Q: The target is a Sel1 repeat family protein from Cyanophyceae.

Target sequence: MSHSDSIAPLPGQREFEAGKYDRALPLLLPVAQDGHAEAQCMIGCIYQLGLGSAAPDFHEAIAWYRRAAALGYGVASNNLAGMYLSGSGVPVDRDRARQLYEQARSQGFIGGIIDD

Starting minibinder: SEEELRKMIRELRMSFMQFNKNLQRAIENIEDSDDDEEEKEEELKEVLEIFASDLKQIIKLLKKVKKLKKEVEEDDD

Predicted complex (target, then binder):
Amino acid sequence: MSHSDSIAPLPGQREFEAGKYDRALPLLLPVAQDGHAEAQCMIGCIYQLGLGSAAPDFHEAIAWYRRAAALGYGVASNNLAGMYLSGSGVPVDRDRARQLYEQARSQGFIGGIIDD
Amino acid sequence: SEEELRKMIRELRMSFMQFNKNLQRAIENIEDSDDDEEEKEEELKEVLEIFASDLKQIIKLLKKVKKLKKEVEEDDD
Repeated sequence: MSHSDSIAPLPGQREFEAGKYDRALPLLLPVAQDGHAEAQCMIGCIYQLGLGSAAPDFHEAIAWYRRAAALGYGVASNNLAGMYLSGSGVPVDRDRARQLYEQARSQGFIGGIIDD
Repeated sequence: SEEELRKMIRELRMSFMQFNKNLQRAIENIEDSDDDEEEKEEELKEVLEIFASDLKQIIKLLKKVKKLKKEVEEDDD
């Protein structure tokens, strides 16, 4: 039992981390609707990959990734790029994929650092 | 910090979970198309180049996660 609890995880975060996606999704949805970019991205992953008992839904995944990317969340831009590259819910568009990978870098995916 | 590490691990998982699936789907789409073999070869080359670039970025994130994990487990040495 923890002696102190200084940080509460995002609703649905623990369930997502544990791979309990059927439980995570309804917990993540309200905070994602309120504009939480990481929650939006987690929901996008659930829909893209059909995690839990749901079949994949590429159109839902794209919609959630676009919202998170618009808020500057680089992982969402990266994952959206992969969908354009693979033609998942959108026609294949390799130039768009390259642009989105570049956007992900500018939004802090990989920290934007060239050297370690 | 533990919070930074936990967040970076989540981001690594989210970026990597789709990689193999997207690559597999992209290859299948090219192989299942009506394109001739020369067109398929050119498309495959382009797709693999782009996926290699994405993989490089994911590997950089993995290296950062390993570095931060070591720092969290050992304050200094």

All structures and binding outcomes here are computed predictions, and none has been measured.

Binder E11 hydrogen-bonds to target Y73 and lies against V75. How does the E11D mutant stack up against the starting design?

A: Roughly level in predicted binding, so it is not kept. The shorter acid preserves the Y73 bond and V75 contact, though it sits near the like-charged target E38.

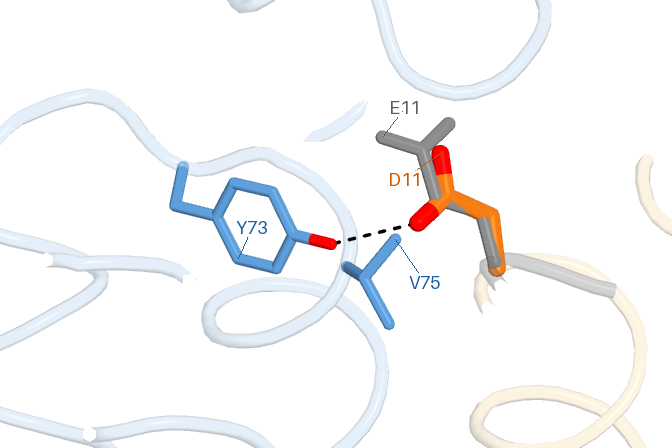
E11D beside target Y73 and V75, with the old side chain gray, the new one orange and target residues blue. Dashes in these pictures mark polar contacts in a single prediction; some don't hold up in repeat predictions, and the text doesn't count them.

Q: Binder S15 rests against target F109. What does S15N do to affinity?

A: Reduces it, by prediction. Asparagine still touches F109, but the backbone hydrogen bond between binder M14 and target N79 disappears. The larger side chain may crowd this spot.

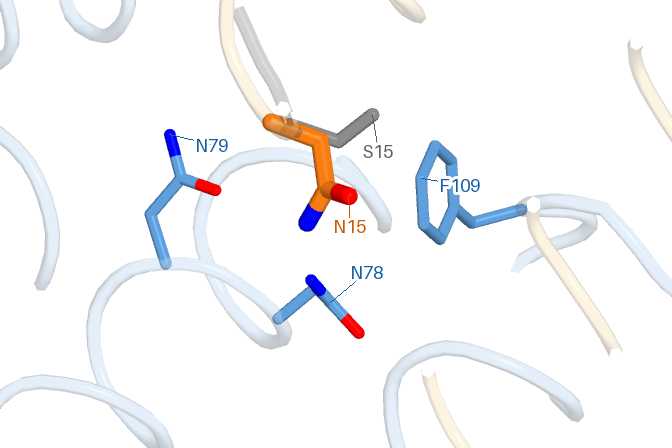
S15N with target N78, N79 and F109.

Q: Binder R10 forms salt bridges with target E17 and E38, I58 grazes target I110, and L61 contacts target F109. Is R10S/I58V/L61V favourable or unfavourable?

A: Unfavourable for modelled binding. S10 hydrogen-bonds to E38, V58 still grazes I110, and V61 shifts to I110. Losing the salt bridges is a plausible cause, though the replacements are not separated.

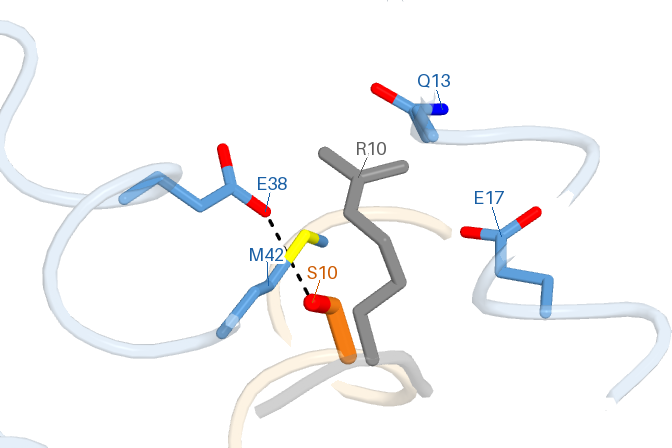
R10S with target Q13, E17, E38 and M42.

Q: Binder Q57 touches target I110. Suppose Q57D is introduced: what happens to binding?

A: It is predicted to improve, and this mutant becomes the current lead. D57 lies against target F109 and forms a salt bridge with target R105. Pairing that positive charge probably explains the gain.

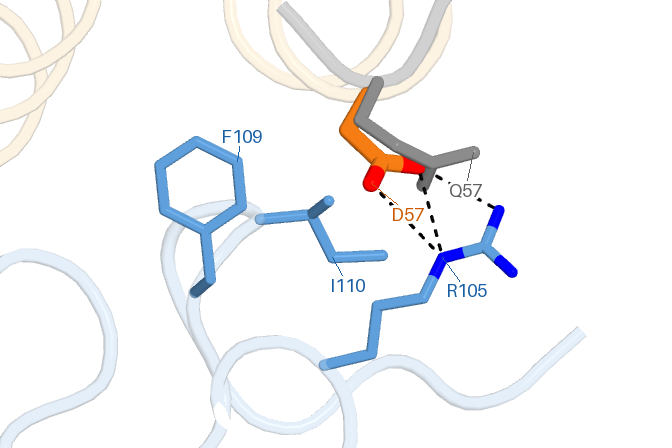
Q57D with target R105, F109 and I110.

Q: Binder M8 has no stable target contact, V47 touches target R94, and F51 meets target L85. How does M8N/V47E/F51I compare with the current lead?

A: Far behind it in predicted binding. None of the new residues holds a target contact, and binder Q18 loses its hydrogen bond to target N79. Stripping hydrophobic bulk may unsettle how the binder's helices sit, but no single replacement can be blamed.

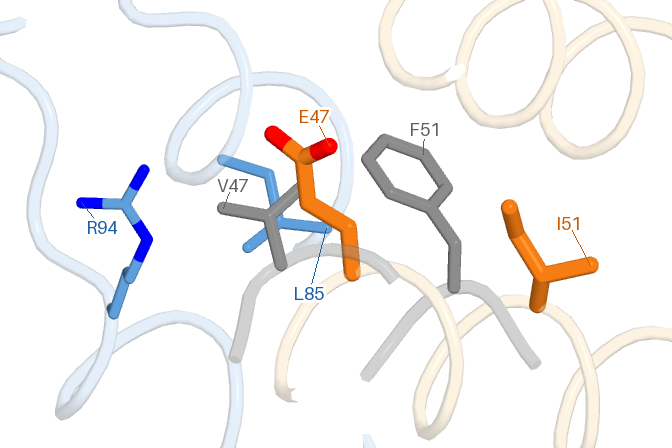
V47E and F51I with target L85 and R94.

Q: Binder R25 hydrogen-bonds to target S88 and the backbone of S86 and G87. Binder K60 grazes target I110, and L61 now rests on it. What does R25H/K60I/L61T do to affinity?

A: Sharply reduces it in the predictions. H25 keeps the S88 bond but loses the backbone ones. I60 meets I110, while T61 only brushes it and F109. Shorter reach at 25 and less hydrophobic surface at 61 could both contribute.

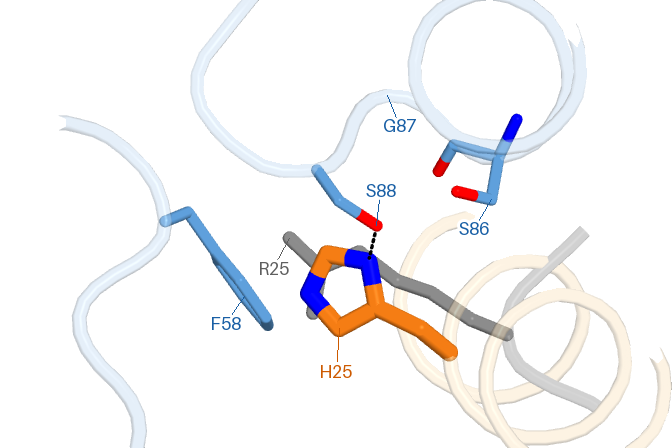
R25H with target F58, S86, G87 and S88.

Q: Binder L61 lies against target I110. Is L61F favourable or unfavourable?

A: Unfavourable for computed binding. The ring contacts target F109 and G111 instead, and the contacts alone don't explain the decline. Leucine's shape may simply fit better.

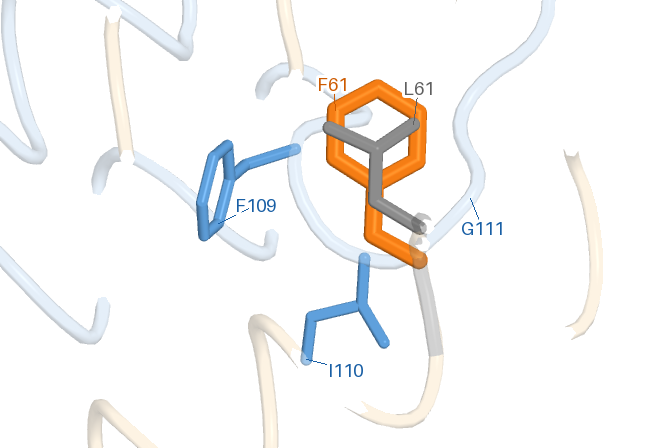
L61F with target F109, I110 and G111.

Q: Binder N29 hydrogen-bonds to the backbone of target S86. Suppose it becomes lysine, N29K: what follows?

A: Little change in expected binding, so N29 stays. Lysine trades the bond for contact with target G87, suggesting that the bond is dispensable.

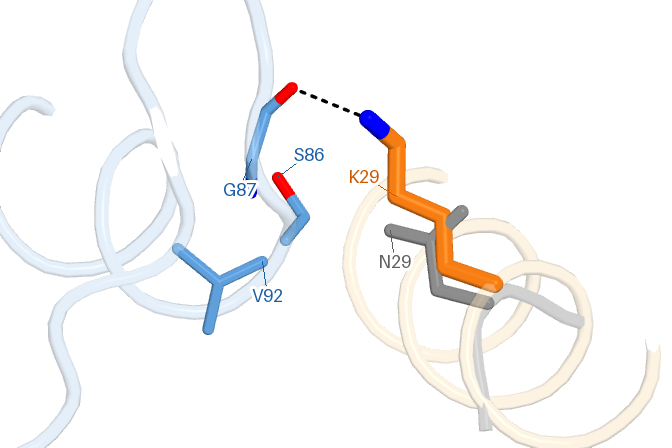
N29K with target S86, G87 and V92.

Q: Binder S15 touches target F109, Q18 hydrogen-bonds to target Q48 and N79, and D54 rests on target Y101. How does S15A/Q18A/D54N stack up?

A: Ahead in predicted binding, so it becomes the current lead, with D57 retained. A15 still meets F109, A18 touches N79 without the old bonds, and N54 keeps Y101 while adding a hydrogen bond to target N78. Small side chains may let the first helix settle better, and the new bond may help, but the credit belongs to the set.

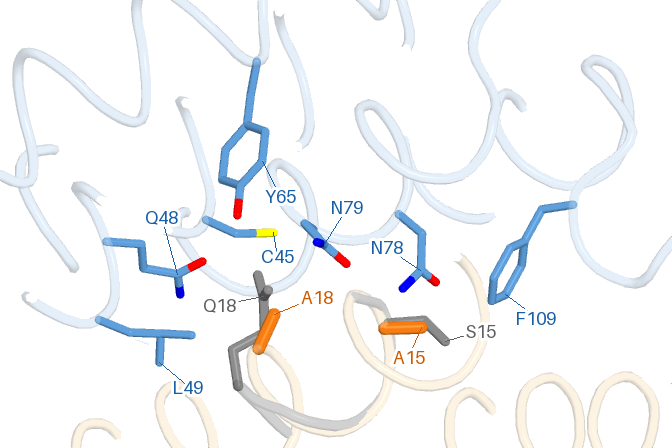
Q18A and S15A with target Q48, L49, N78, N79 and F109.

Q: Binder M17 contacts target L49. What does M17G do to affinity?

A: Leaves it about the same in the model, and M17 stays. Glycine hardly reaches L49, so that contact seems to contribute little.

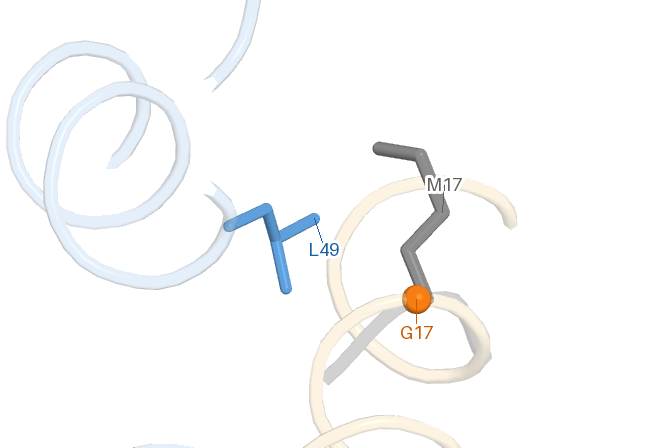
M17G with target L49.

Q: Binder R25 now touches target F58 and hydrogen-bonds to target S88. Binder A26 meets target S86, and I58 meets target F109. Is R25M/A26Q/I58L favourable or unfavourable?

A: Unfavourable for predicted binding. M25 keeps F58 but loses the S88 bond, Q26 hydrogen-bonds to the backbone of target L85, and L58 stays on F109. The lost bond or added bulk at 26 might be responsible.

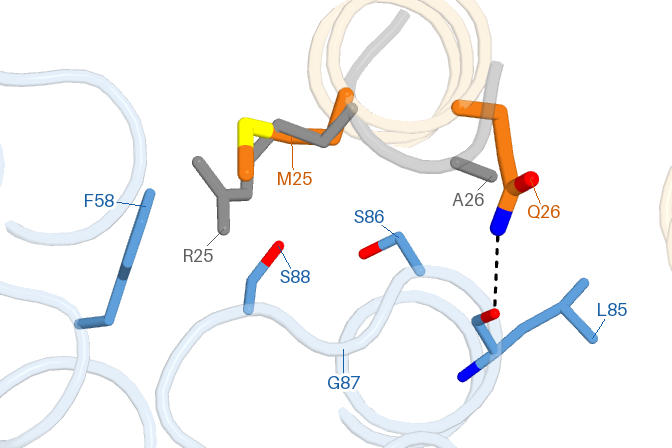
R25M and A26Q with target F58, L85, S86 and S88.

Q: Binder K60 lies against target I110. Suppose K60Q is introduced: what happens?

A: Probably little change in modelled binding, and it is not adopted. Glutamine makes the same contact, so the positive charge appears unnecessary.

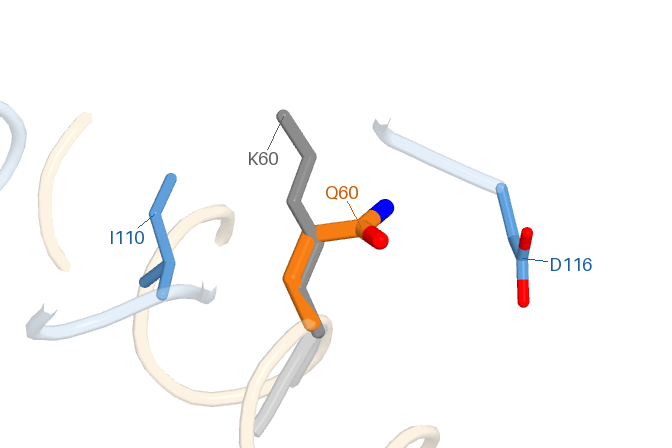
K60Q with target I110 and D116.

Q: Binder K21 touches target L49 and F58, K60 touches target I110, and K64 hydrogen-bonds to the backbone of target I110 and G111. How does K21M/K60Q/K64N compare?

A: Roughly level in computed binding, so the current lead stands. M21 adds target Q48 and P56, Q60 keeps I110, and N64 bonds only to I110. Binder K7 also loses its salt bridge to target E38, with no evident net cost.

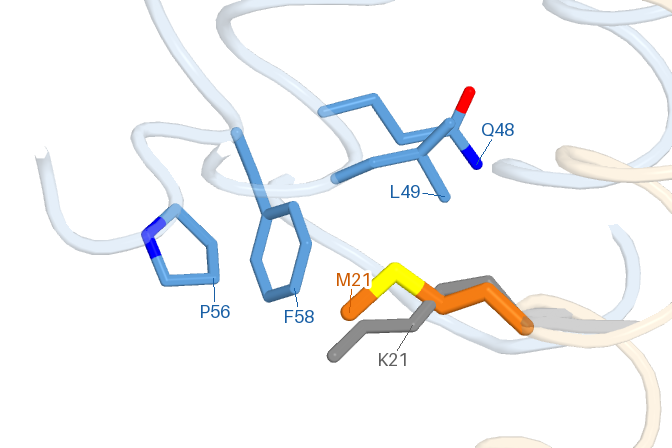
K21M with target Q48, L49, P56 and F58.

Q: Binder R6 forms a salt bridge with target E17 and sits near target R14. What does R6Q do to affinity?

A: Leaves predicted affinity about where it is, and R6 stays. Glutamine has no lasting target contact. Losing an attraction and a repulsion together may cancel out.

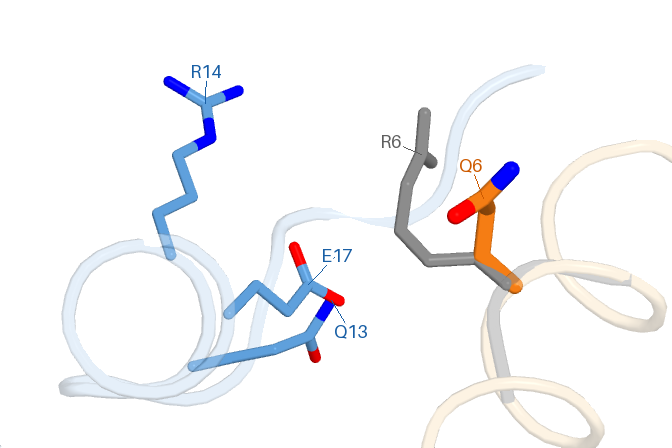
R6Q with target Q13, R14 and E17.

Q: Binder D76 has no stable contact with the target. Is D76L favourable or unfavourable?

A: Neither; predicted binding looks unchanged, and it is not kept. Leucine likewise makes no contact, which probably explains the indifference.

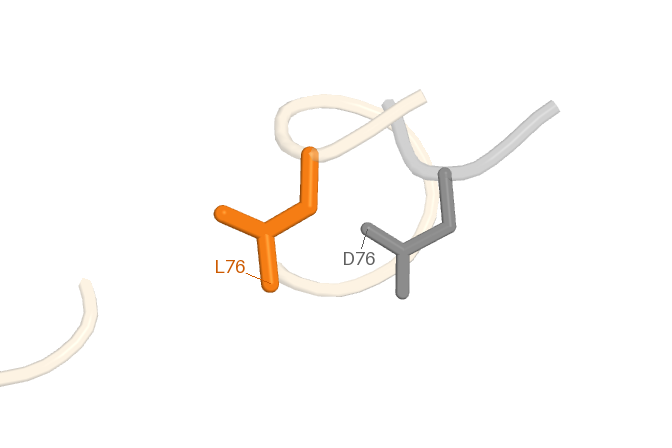
D76L, with the old binder laid onto the new pose and no target residue close enough to draw.

Q: Binder E3 forms a salt bridge with target R14, R6 pairs with target E17, and A18 touches target N79. Suppose E3D/R6Y/A18T is introduced: what happens?

A: Binding is predicted to weaken. D3 and Y6 lose those salt bridges, and binder K7 loses its own to target E38. T18 hydrogen-bonds to N79 and touches target Q48 and L49, but binder K21 leaves target F58. Since R6Q is tolerated, the shorter acid or the branched threonine may matter more, though neither is isolated.

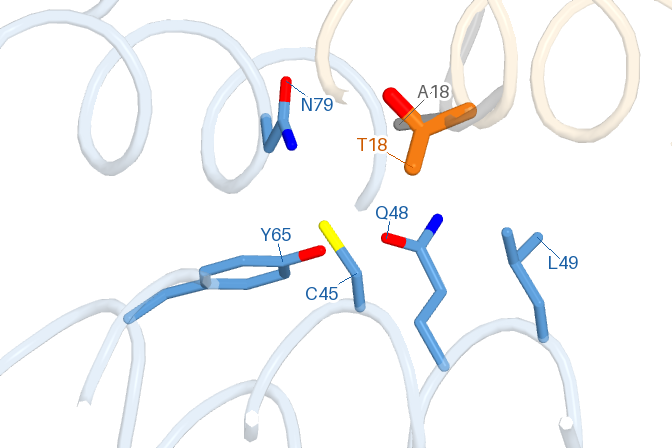
A18T with target C45, Q48, L49, Y65 and N79.

Q: Binder K64 hydrogen-bonds to the backbone of target I110 and G111. How does K64N alone stack up?

A: Roughly level in expected binding, so K64 stays. Asparagine keeps only the I110 bond, suggesting that the one to G111 adds little.

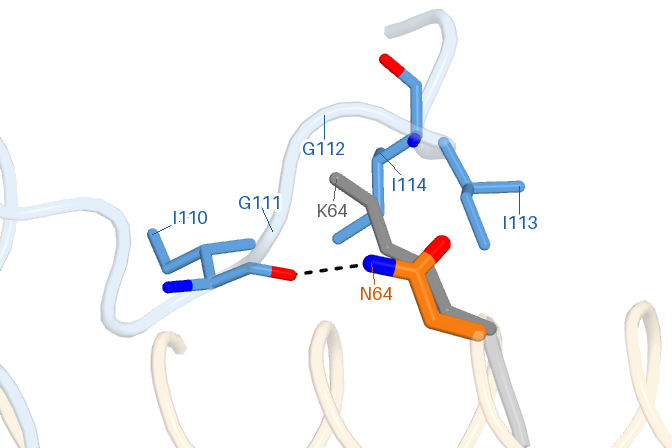
K64N with the target stretch from I110 to I114.

Q: Binder S1 has no stable target contact, and R10 pairs with target E17 and E38. Binder R13 hydrogen-bonds to target Y21 and the backbone of F16 and E17. What does S1T/R10N/R13S do to affinity?

A: Reduces it, by prediction. N10 touches F16 and E17 without salt bridges, while T1 and S13 hold no target contact. The short, neutral residues probably cannot replace the arginines' charge and reach, though their separate shares are unknown.

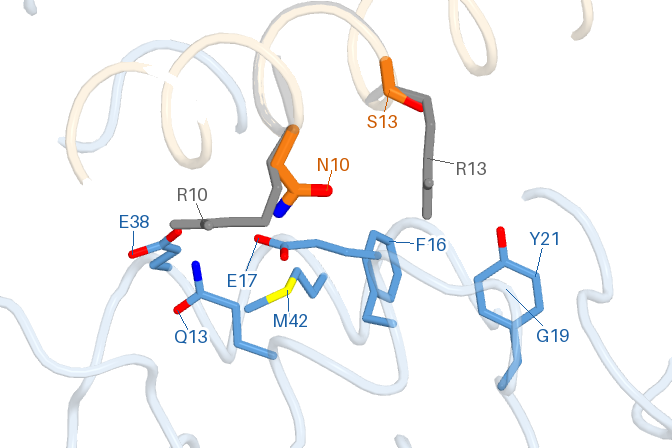
R10N and R13S with target F16, E17, Y21 and E38.

Q: Binder K21 lies against target L49 and F58. Is K21M alone favourable or unfavourable?

A: Neither; modelled binding looks about the same, and K21 stays. Methionine again adds target Q48 and P56. Lysine's hydrocarbon stem may already cover the useful surface.

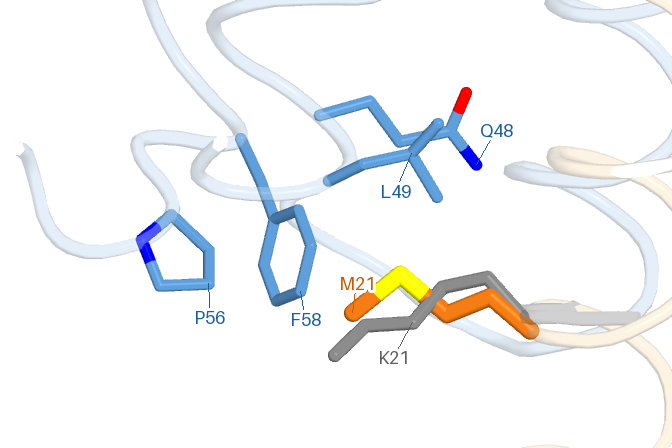
K21M with target Q48, L49, P56 and F58.

Q: Which design is best overall?

A: The one carrying S15A/Q18A/D54N/Q57D, predicted to bind far better than the starting design.

Its sequence is: SEEELRKMIRELRMAFMAFNKNLQRAIENIEDSDDDEEEKEEELKEVLEIFASNLKDIIKLLKKVKKLKKEVEEDDD

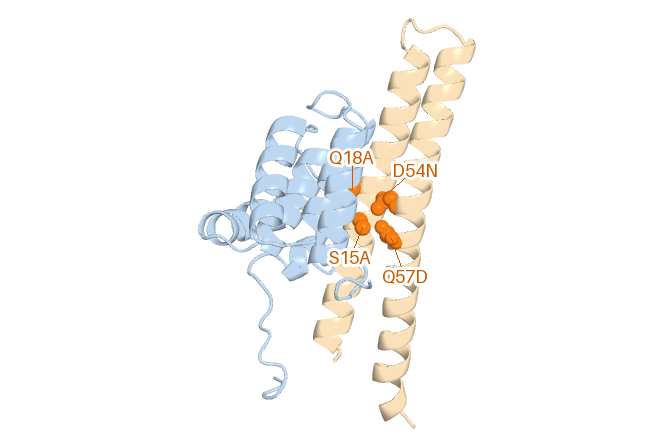
The final complex, with the target pale blue, the binder pale orange and side chains that differ from the start as orange spheres.

Q: What does this target want from a binder?

A: The predictions favour matched charges: aspartate at binder position 57 for target R105, the clearest single gain, and arginines at 10 and 13 around target E17, E38 and Y21. Binder M14 sits among target F16, C41, M42, C45 and V75, and I50 among target L85, R94, R98 and Y101. Both look central, although neither is varied.

They also favour alanines at binder 15 and 18 together with asparagine at 54, which bonds to target N78. Judging from combined replacements, it seems safest to keep binder R25 near target S88, and binder V47 and F51 against target L85.

Asparagine at binder 15 and phenylalanine at 61 each lower predicted affinity, and mutants with smaller residues at 61 also fall behind, alongside other changes. Binder positions 6, 11, 17, 21, 29, 60, 64 and 76 tolerate the individual replacements described for them, namely Q6, D11, G17, M21, K29, Q60, N64 and L76. Extra contacts alone do not ensure better predicted binding.